A binder for this site on the Xcc1710-like domain-containing protein from a Betaproteobacteria bacterium has to satisfy two kinds of chemistry at once. A short helix and its flanking loops and strand expose greasy side chains, which favor burial, beside backbone groups that need hydrogen-bond partners once water is displaced. All structures and outcomes here are a prediction model's view of the interface, and none is a laboratory result.

Target sequence: MKLQPDRSDLLSVTAYGPTWIAVNGKTYSHHVLVNAHGTVAAWTGHDLLQDLHKQSHLVLETGCEIVLIGCGKKQLFIPAHQLIAFMQSGVGVETMDTAAACRTFNVLASEGRKVAAVLLLEETSESFATSNR

Starting binder, a 67-residue minibinder: DEREELIIMFEYYFRRGAFRNFLQYVRYYLPDYLAREIEEIFEKHLKDGGDYEEMQREFEEIIERLQ

The predicted pose of the binder on its target:
Amino acid sequence: MKLQPDRSDLLSVTAYGPTWIAVNGKTYSHHVLVNAHGTVAAWTGHDLLQDLHKQSHLVLETGCEIVLIGCGKKQLFIPAHQLIAFMQSGVGVETMDTAAACRTFNVLASEGRKVAAVLLLEETSESFATSNR
Amino acid sequence: DEREELIIMFEYYFRRGAFRNFLQYVRYYLPDYLAREIEEIFEKHLKDGGDYEEMQREFEEIIERLQ
């Protein structure tokens, strides 16, 4: 029997910028998969249009009931085949820009939902270097 | 298979009451004339109280014509 008081071990996005995201005060300068119930993992796929379905198992392993896909600076149209694994598994999937995903993640987590978020940074060091064209 | 994916998405969005979200995928994958037929199916069943199985059958008949 566990007698510890209710304690939120929930992760929240506490701040973000174009090249970083802070979760519970810790800053990550790479894309992340955040599970509200206590994990932050690096997300190594760099192209949602090509790689989301290949890594969907990482999301499904979180046990989430909903996943938010933060597409970076603005929402992208994500092709159906990239989302199908979530839909077939009964996991709600919503796509949006990363700023919106951070805010929505915090709201859903605070409501007690089993929410995960794939959060792509708006810019990387590489994309910043090419922005001069 | 795009047709199978669209059938899965149809059920997913219907269960969530979010059929308008599904229409963006319809417009993306299908030519305009087929997309309009699907929109008409949605409007008909919204007006008359949708029968899911009838809507799904009508939707599947339309996407079979993609070939």

The binder's first helix lies against target Ala80, His81, Ile84, Met87 and Gln88 and reaches Gly92 and Val93. Its second helix covers target Phe77 through Ala80. Below, residues numbered 77 or higher are the target's, and the rest are the binder's. Each candidate is compared with the parent sequence, the best design up to that point.

The first candidate combines p.Glu5Gly, p.Met9Arg, p.Tyr25Met and p.Tyr29Ile. In helix 1, Glu5 rests on target His81 and Ile84, and Met9 on Ala80 and Met87. In helix 2, Tyr25 covers Phe77, Pro79 and Ala80 and hydrogen-bonds to the Ile78 backbone, while Tyr29 packs against Ala80 and bonds to its backbone. The predicted change in binding is a large decrease. No reliable pose emerges, perhaps because both tyrosine hydroxyls vanish as a charge enters a greasy patch.

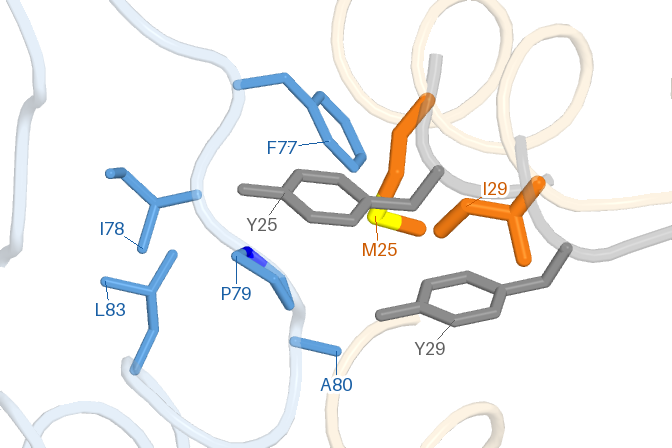
p.Tyr25Met and p.Tyr29Ile overlaid on the parent's pose near target Phe77 to Ala80, with old side chains gray, new ones orange and target residues blue. These views use one predicted model apiece and draw its polar contacts as dashes; the text follows the consensus of the predictions, so the two can differ.

Next come p.Gln24Arg, p.Tyr25Gln, p.Tyr28Val and p.Ala35Val. Gln24, Tyr25 and Tyr28 all lean on target Phe77, while Ala35 in helix 3 has no lasting contact. Applied to this binder, the set is predicted to be beneficial, and it becomes the parent sequence. Arg24 and Val28 still meet Phe77, Val35 stays clear, and Gln25 keeps the tyrosine's packing while bonding to the backbones of both Ile78 and Ala80. Elsewhere, Glu5 gains a hydrogen bond to His81 and Ile8 reaches Met87, but Tyr12 leaves Gly92 and Tyr29 loses its hold on Ala80. An amide can both donate and accept hydrogen bonds, which may suit this exposed backbone, though no edit can be credited alone.

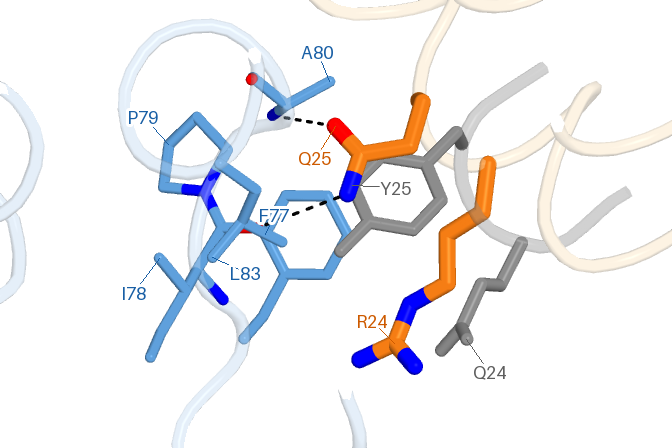
p.Tyr25Gln and p.Gln24Arg beside target Phe77, Ile78, Pro79 and Ala80.

The edit p.Asp32Glu lengthens a helix 3 side chain that makes no stable target contact. The computed verdict is inconsequential, and the parent sequence stays. Glu32 also finds no partner, so little change would be expected.

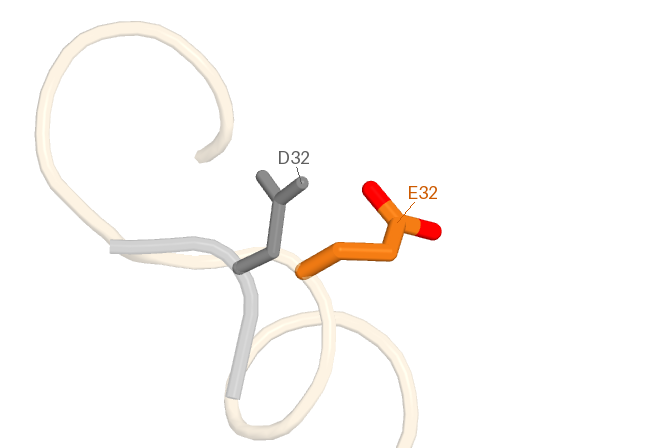
p.Asp32Glu, with no target residue near enough to draw.

With p.Tyr29Leu, the residue replaced is one that now only grazes target Ala80 and His81. Predicted binding decreases, so Tyr29 is kept. Leu29 makes no persistent contact. The tyrosine's reach or hydroxyl may matter, but such faint contacts explain the loss poorly.

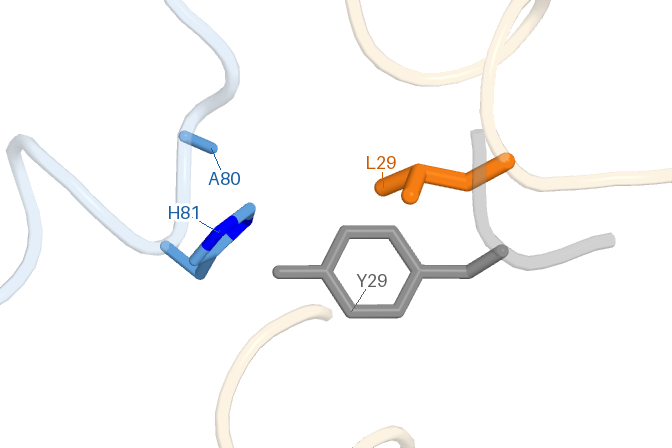
p.Tyr29Leu near target Ala80 and His81.

Another candidate joins p.Glu5Thr, p.Ile8Met, p.Gln25Tyr and p.Tyr29Asn. Glu5 bonds to target His81, Ile8 packs against Ile84, Met87 and Gln88, Gln25 holds the Ile78 and Ala80 backbones, and Tyr29 brushes Ala80. The combination is predicted to be strongly detrimental and is discarded. Its placement is uncertain. Tyr25 was workable in the starting design, so its return alone is an unconvincing explanation.

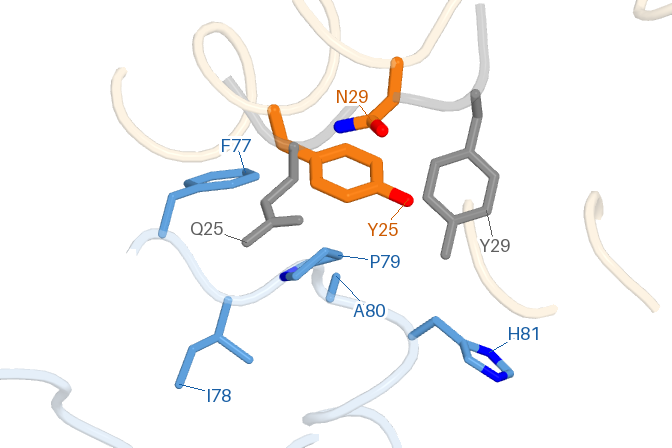
p.Gln25Tyr and p.Tyr29Asn on the parent's pose, near target Phe77 to His81.

The edits p.Tyr12Trp, p.Tyr13Lys, p.Arg16Ser and p.Tyr29Met arrive together. Both helix 1 tyrosines touch target Met87, and Tyr12 also bonds to the Val93 backbone. Arg16 skims Gly90 to Gly92, and Tyr29 skims Ala80 and His81. The modelled verdict is heavily detrimental, leaving the parent sequence in place. The binder has no dependable pose, possibly because the aromatic cover over Met87 is disrupted and the Tyr12 hydroxyl is gone.

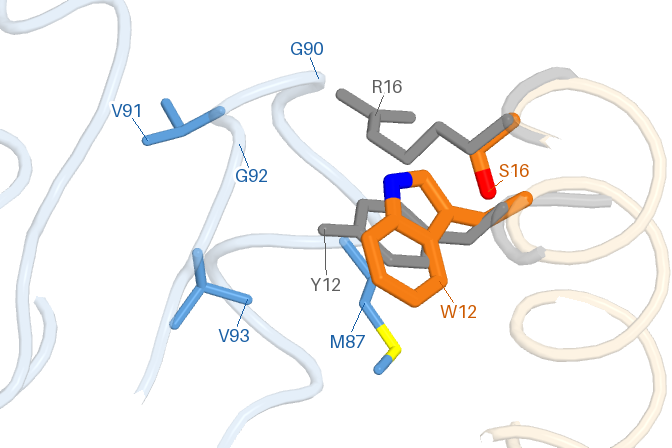
p.Tyr12Trp and p.Arg16Ser on the parent's pose, near target Met87 and Gly90 to Val93.

In p.Glu5Gln, p.Ile8Tyr, p.Tyr12Trp and p.Arg24Ala, the outgoing residues contact target His81, Ile84, Met87 and Phe77, respectively. Computed binding falls sharply, and the edits are dropped. The model cannot place this binder with confidence. Two larger rings on one face of helix 1 may crowd the target helix.

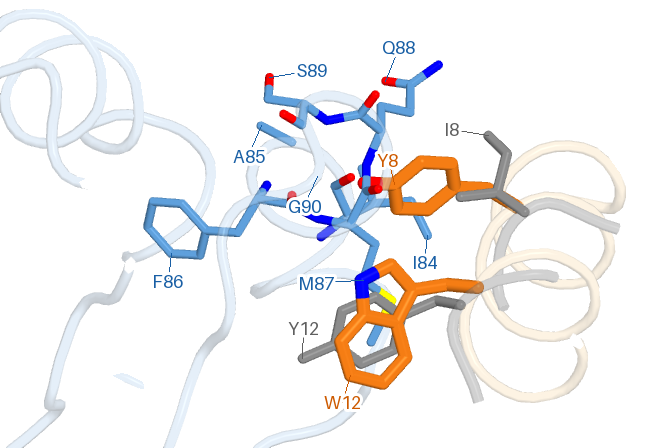
p.Tyr12Trp and p.Ile8Tyr on the parent's pose, near target Ile84, Met87 and Gln88.

The set p.Ile8Leu, p.Met9Phe, p.Arg24Lys and p.Gln25Asp alters Ile8 on target Ile84, Met9 on Ala80, Arg24 on Phe77 and Gln25 at the loop backbone. It is predicted to be very harmful and is not kept. No trustworthy pose remains. Aspartate is shorter than glutamine and cannot ordinarily donate a hydrogen bond, which could contribute.

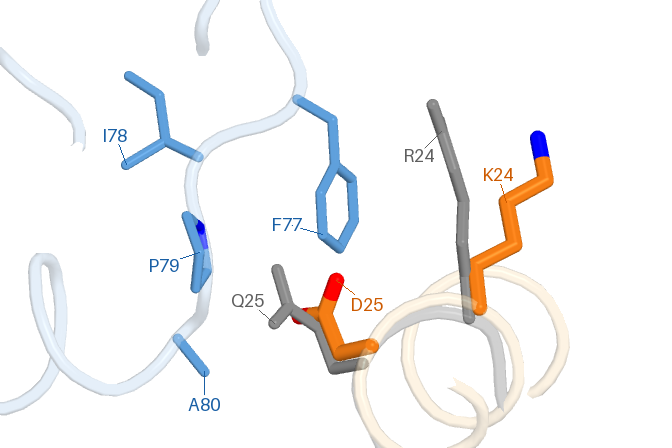
p.Gln25Asp and p.Arg24Lys on the parent's pose, near target Phe77 to Ala80.

On its own, p.Gln25Lys replaces the amide that bonds to the backbones of target Ile78 and Ala80. The computed verdict is severely detrimental, so Gln25 stays. This one edit is enough to leave the pose unresolved. Tyrosine and glutamine, both accommodated here, are neutral and can donate or accept hydrogen bonds. Lysine only donates, and probably pays to bury its charge beside Phe77 and Pro79.

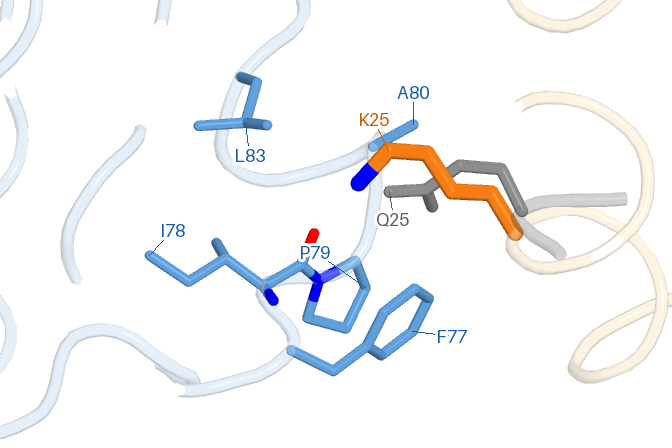
p.Gln25Lys on the parent's pose, near target Phe77 to Ala80 and Leu83.

A further candidate carries p.Glu5Ser, p.Tyr12His, p.Tyr13Gln and p.Gln25Phe. The old residues bond to target His81, cover Met87 and engage the Ile78, Ala80 and Val93 backbones. The predicted change is a steep decrease, and the parent sequence stands. No clear binding mode appears. Phenylalanine offers the loop no side-chain hydrogen bond, and the smaller residues at 12 and 13 probably cover Met87 less well.

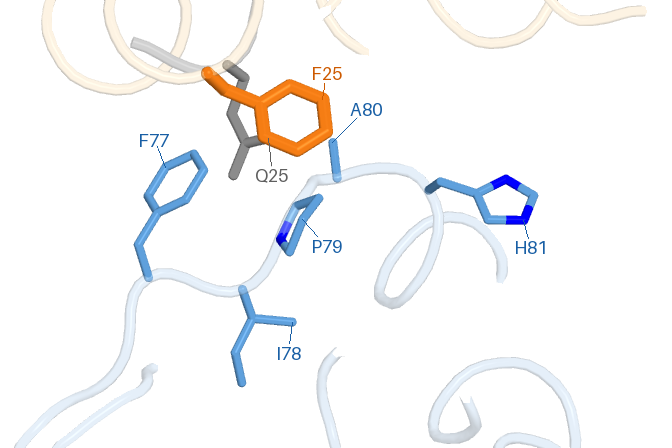
p.Gln25Phe on the parent's pose, near target Phe77 to His81.

The edits p.Glu5Arg, p.Met9Phe, p.Arg16Leu and p.Arg24Glu replace contacts with target His81 and Ile84, Ala80, the edge of the Gly90 loop, and Phe77, in that order. Together they are predicted to be highly detrimental and are set aside. With the pose in doubt, two charge reversals and a rigid ring beside Ala80 are all possible causes.

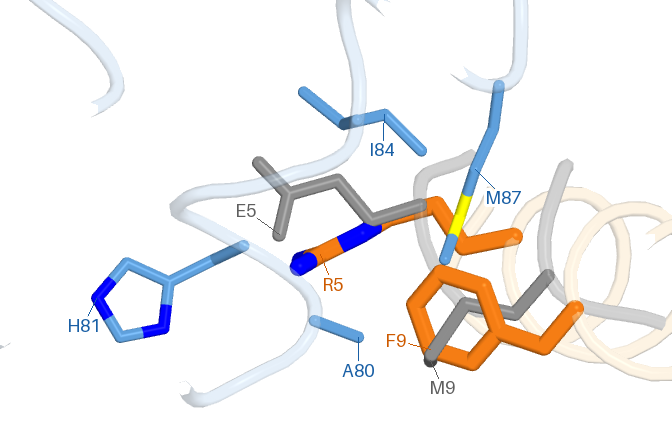
p.Met9Phe and p.Glu5Arg near target Ala80, His81, Ile84 and Met87.

Next are p.Tyr12Phe, p.Tyr13Arg, p.Arg16Gly and p.Gln25Tyr. The two tyrosines lie on target Met87, Arg16 just reaches the Gly90 loop, and Gln25 bonds to Ile78 and Ala80. The modelled verdict is a major loss, and nothing carries forward. The binder lacks a settled position. Phe12 cannot keep the bond to Val93, and glycine may loosen helix 1.

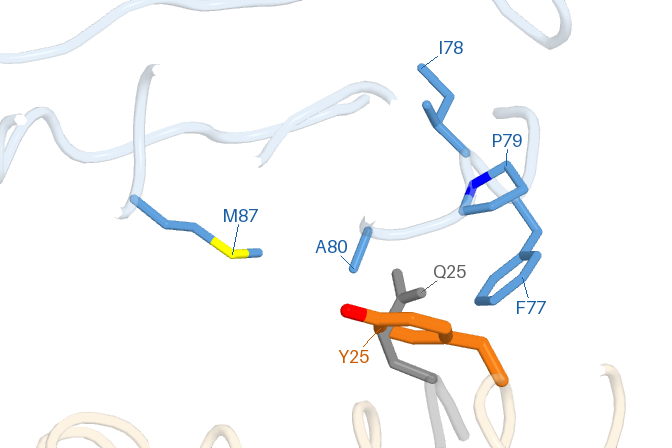
p.Gln25Tyr on the parent's pose, near target Phe77 to Ala80 and Met87.

The group p.Met9His, p.Tyr12Phe, p.Arg16Tyr and p.Arg24Met changes residues that meet target Ala80, Met87 and Val93, the Gly90 loop, and Phe77. Predicted binding drops greatly, so the parent sequence is retained. No credible pose results. The Tyr12 hydroxyl is again missing, but a polar ring in place of Met9 could matter as much.

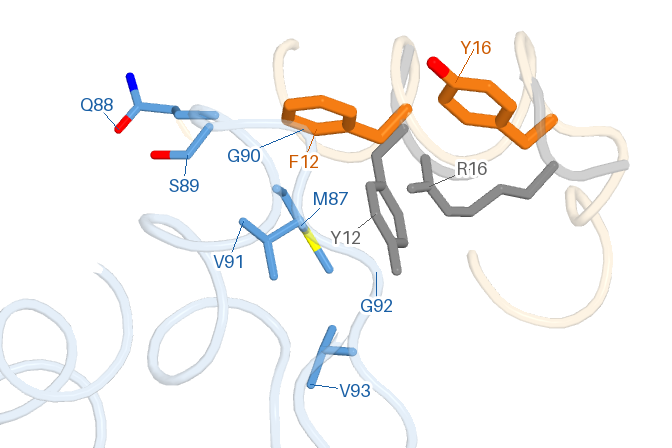
p.Arg16Tyr and p.Tyr12Phe on the parent's pose, near target Met87 to Val93.

In p.Glu5Lys, p.Met9Phe, p.Arg16Gln and p.Gln25Met, the contacts at stake are with target His81 and Ile84, Ala80, the Gly90 loop, and the Ile78 and Ala80 backbones. The set is predicted to be markedly detrimental and is dropped. Its docking is unreliable, perhaps partly because methionine matches glutamine's length without its hydrogen bonding.

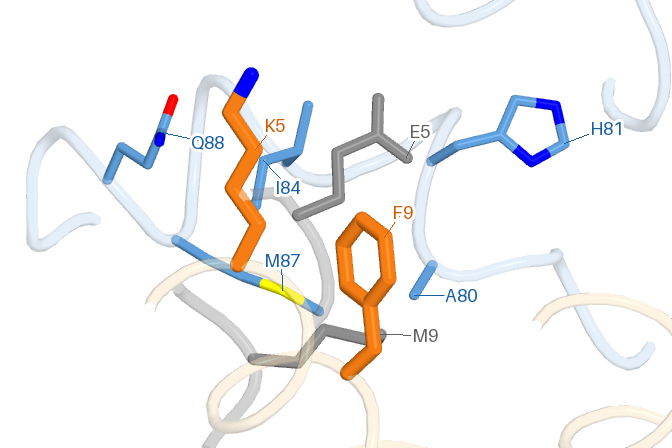
p.Met9Phe and p.Glu5Lys near target Ala80, His81, Ile84 and Met87.

The single edit p.Glu5Leu replaces a glutamate that bonds to target His81 and packs against it and Ile84. The computed verdict is strongly beneficial, making this the parent sequence. Leu5 gives up the hydrogen bond but touches Ala80 as well as His81 and Ile84. Tyr12 gains a bond to the Val91 backbone, and Tyr29 recovers its packing and backbone bond at Ala80. Leucine likely covers this largely nonpolar patch without the cost of stripping water from a carboxylate, letting both helices settle.

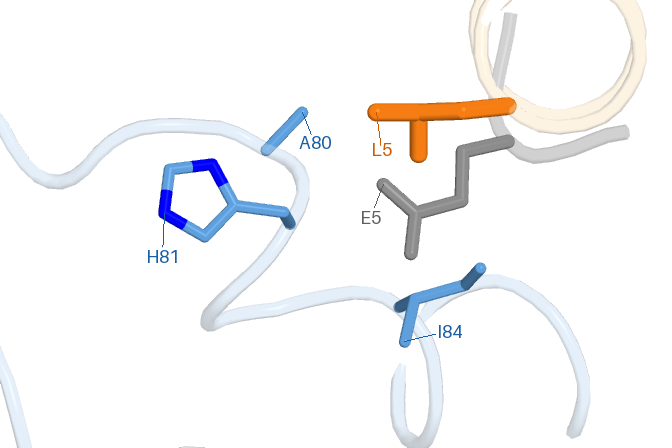
p.Glu5Leu against target Ala80, His81 and Ile84.

The following candidate has p.Leu5Ile, p.Ile8Ala, p.Arg24Glu and p.Tyr29Lys. Leu5 and Ile8 share target Ile84, Arg24 rests on Phe77, and Tyr29 now bonds to both Ala80 and His81. The predicted change is a large decrease, and the edits are not adopted. The pose becomes uncertain. Thinner packing over Ile84 and the loss of Tyr29 are plausible causes, so isoleucine at 5 cannot be judged separately.

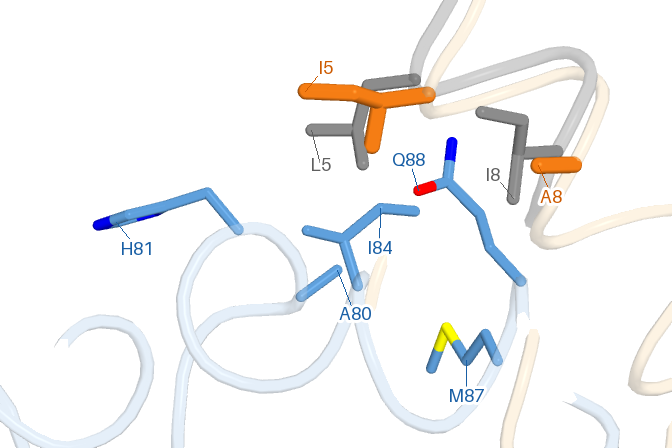
p.Leu5Ile and p.Ile8Ala near target Ala80, His81, Ile84 and Gln88.

With p.Ile8Ala, p.Tyr12Asn, p.Arg24Pro and p.Val28Ile, the edits fall on Ile8 against target Ile84 and Gln88, Tyr12 against Met87, Val91 and Val93, and two residues on Phe77. They are predicted to be very damaging, and the parent sequence holds. No firm pose is found. Helix 1 loses bulk, and proline probably distorts helix 2.

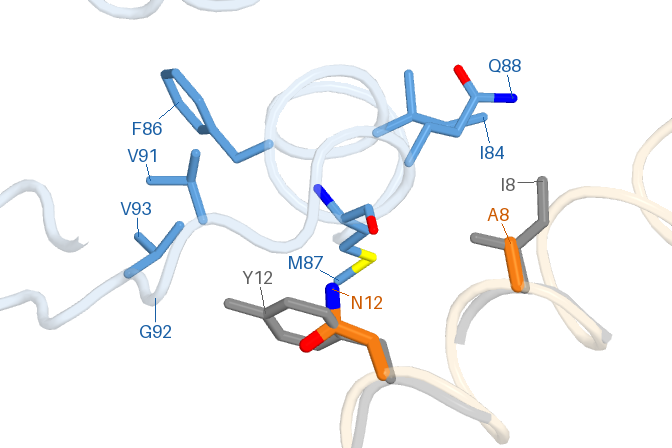
p.Tyr12Asn and p.Ile8Ala on the parent's pose, near target Ile84, Met87, Val91 and Val93.

The set p.Ile8Met, p.Tyr13Phe, p.Arg16Phe and p.Gln25Met replaces packing on target Ile84, Gln88 and Met87, a bond Arg16 now makes to the Gly90 backbone, and the Gln25 bonds to Ile78 and Ala80. The modelled verdict is strongly detrimental, and the set is discarded. The binder cannot be positioned reliably, which suggests that added grease does not make up for the lost backbone bonds.

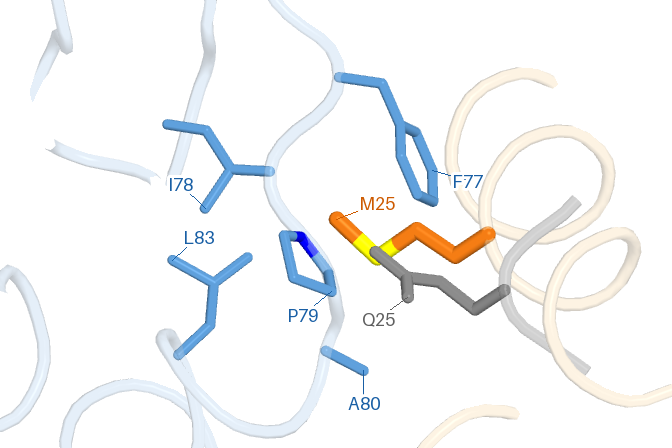
p.Gln25Met near target Phe77 to Ala80 and Leu83.

The edits p.Glu11Lys, p.Asn21Lys, p.Val26Leu and p.Tyr52Ile involve residues in helices 1, 2 and 4 with no sustained target contact. Predicted binding increases, and this becomes the parent sequence. Lys21 forms a salt bridge with target Glu94, while the other three stay off the interface. The ion pair is a plausible source of the gain, though changes to the binder's own packing or charge may contribute.

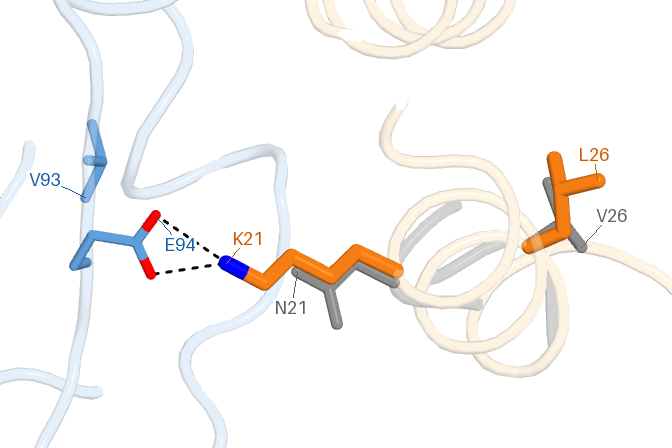
p.Asn21Lys and p.Val26Leu, with target Val93 and Glu94.

That candidate is the best overall, with a confidently modelled interface and predicted binding far better than the start. It carries p.Glu5Leu, p.Glu11Lys, p.Asn21Lys, p.Gln24Arg, p.Tyr25Gln, p.Val26Leu, p.Tyr28Val, p.Ala35Val and p.Tyr52Ile.

Final sequence: DERELLIIMFKYYFRRGAFRKFLRQLRVYLPDYLVREIEEIFEKHLKDGGDIEEMQREFEEIIERLQ

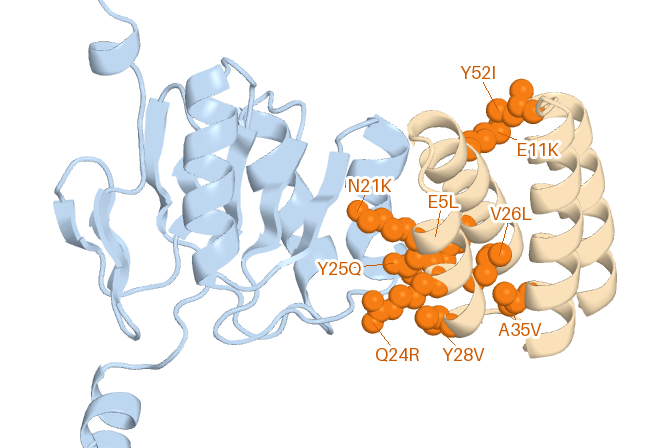
The final complex, with the target pale blue, the binder pale orange and side chains that differ from the start as orange spheres.

The predictions favor nonpolar cover for the target helix, with Leu5, Ile8 and Met9 over Ala80, Ile84 and Met87, and Tyr12 and Tyr13 closing around Met87. They also favor neutral hydrogen-bonding side chains at exposed backbone: Gln25 for Ile78 and Ala80, Tyr29 for Ala80 and His81, and Tyr12 for Val91 and Val93. Arg24 and Val28 flank target Phe77, and Lys21 offers a positive charge to Glu94.

The firmest evidence comes from single edits, where the predictions prefer leucine to glutamate at 5, glutamine to lysine at 25, and tyrosine to leucine at 29. They also disfavor replacing several contact residues at once, especially when backbone bonds are lost, although those combinations do not reveal which edit is responsible.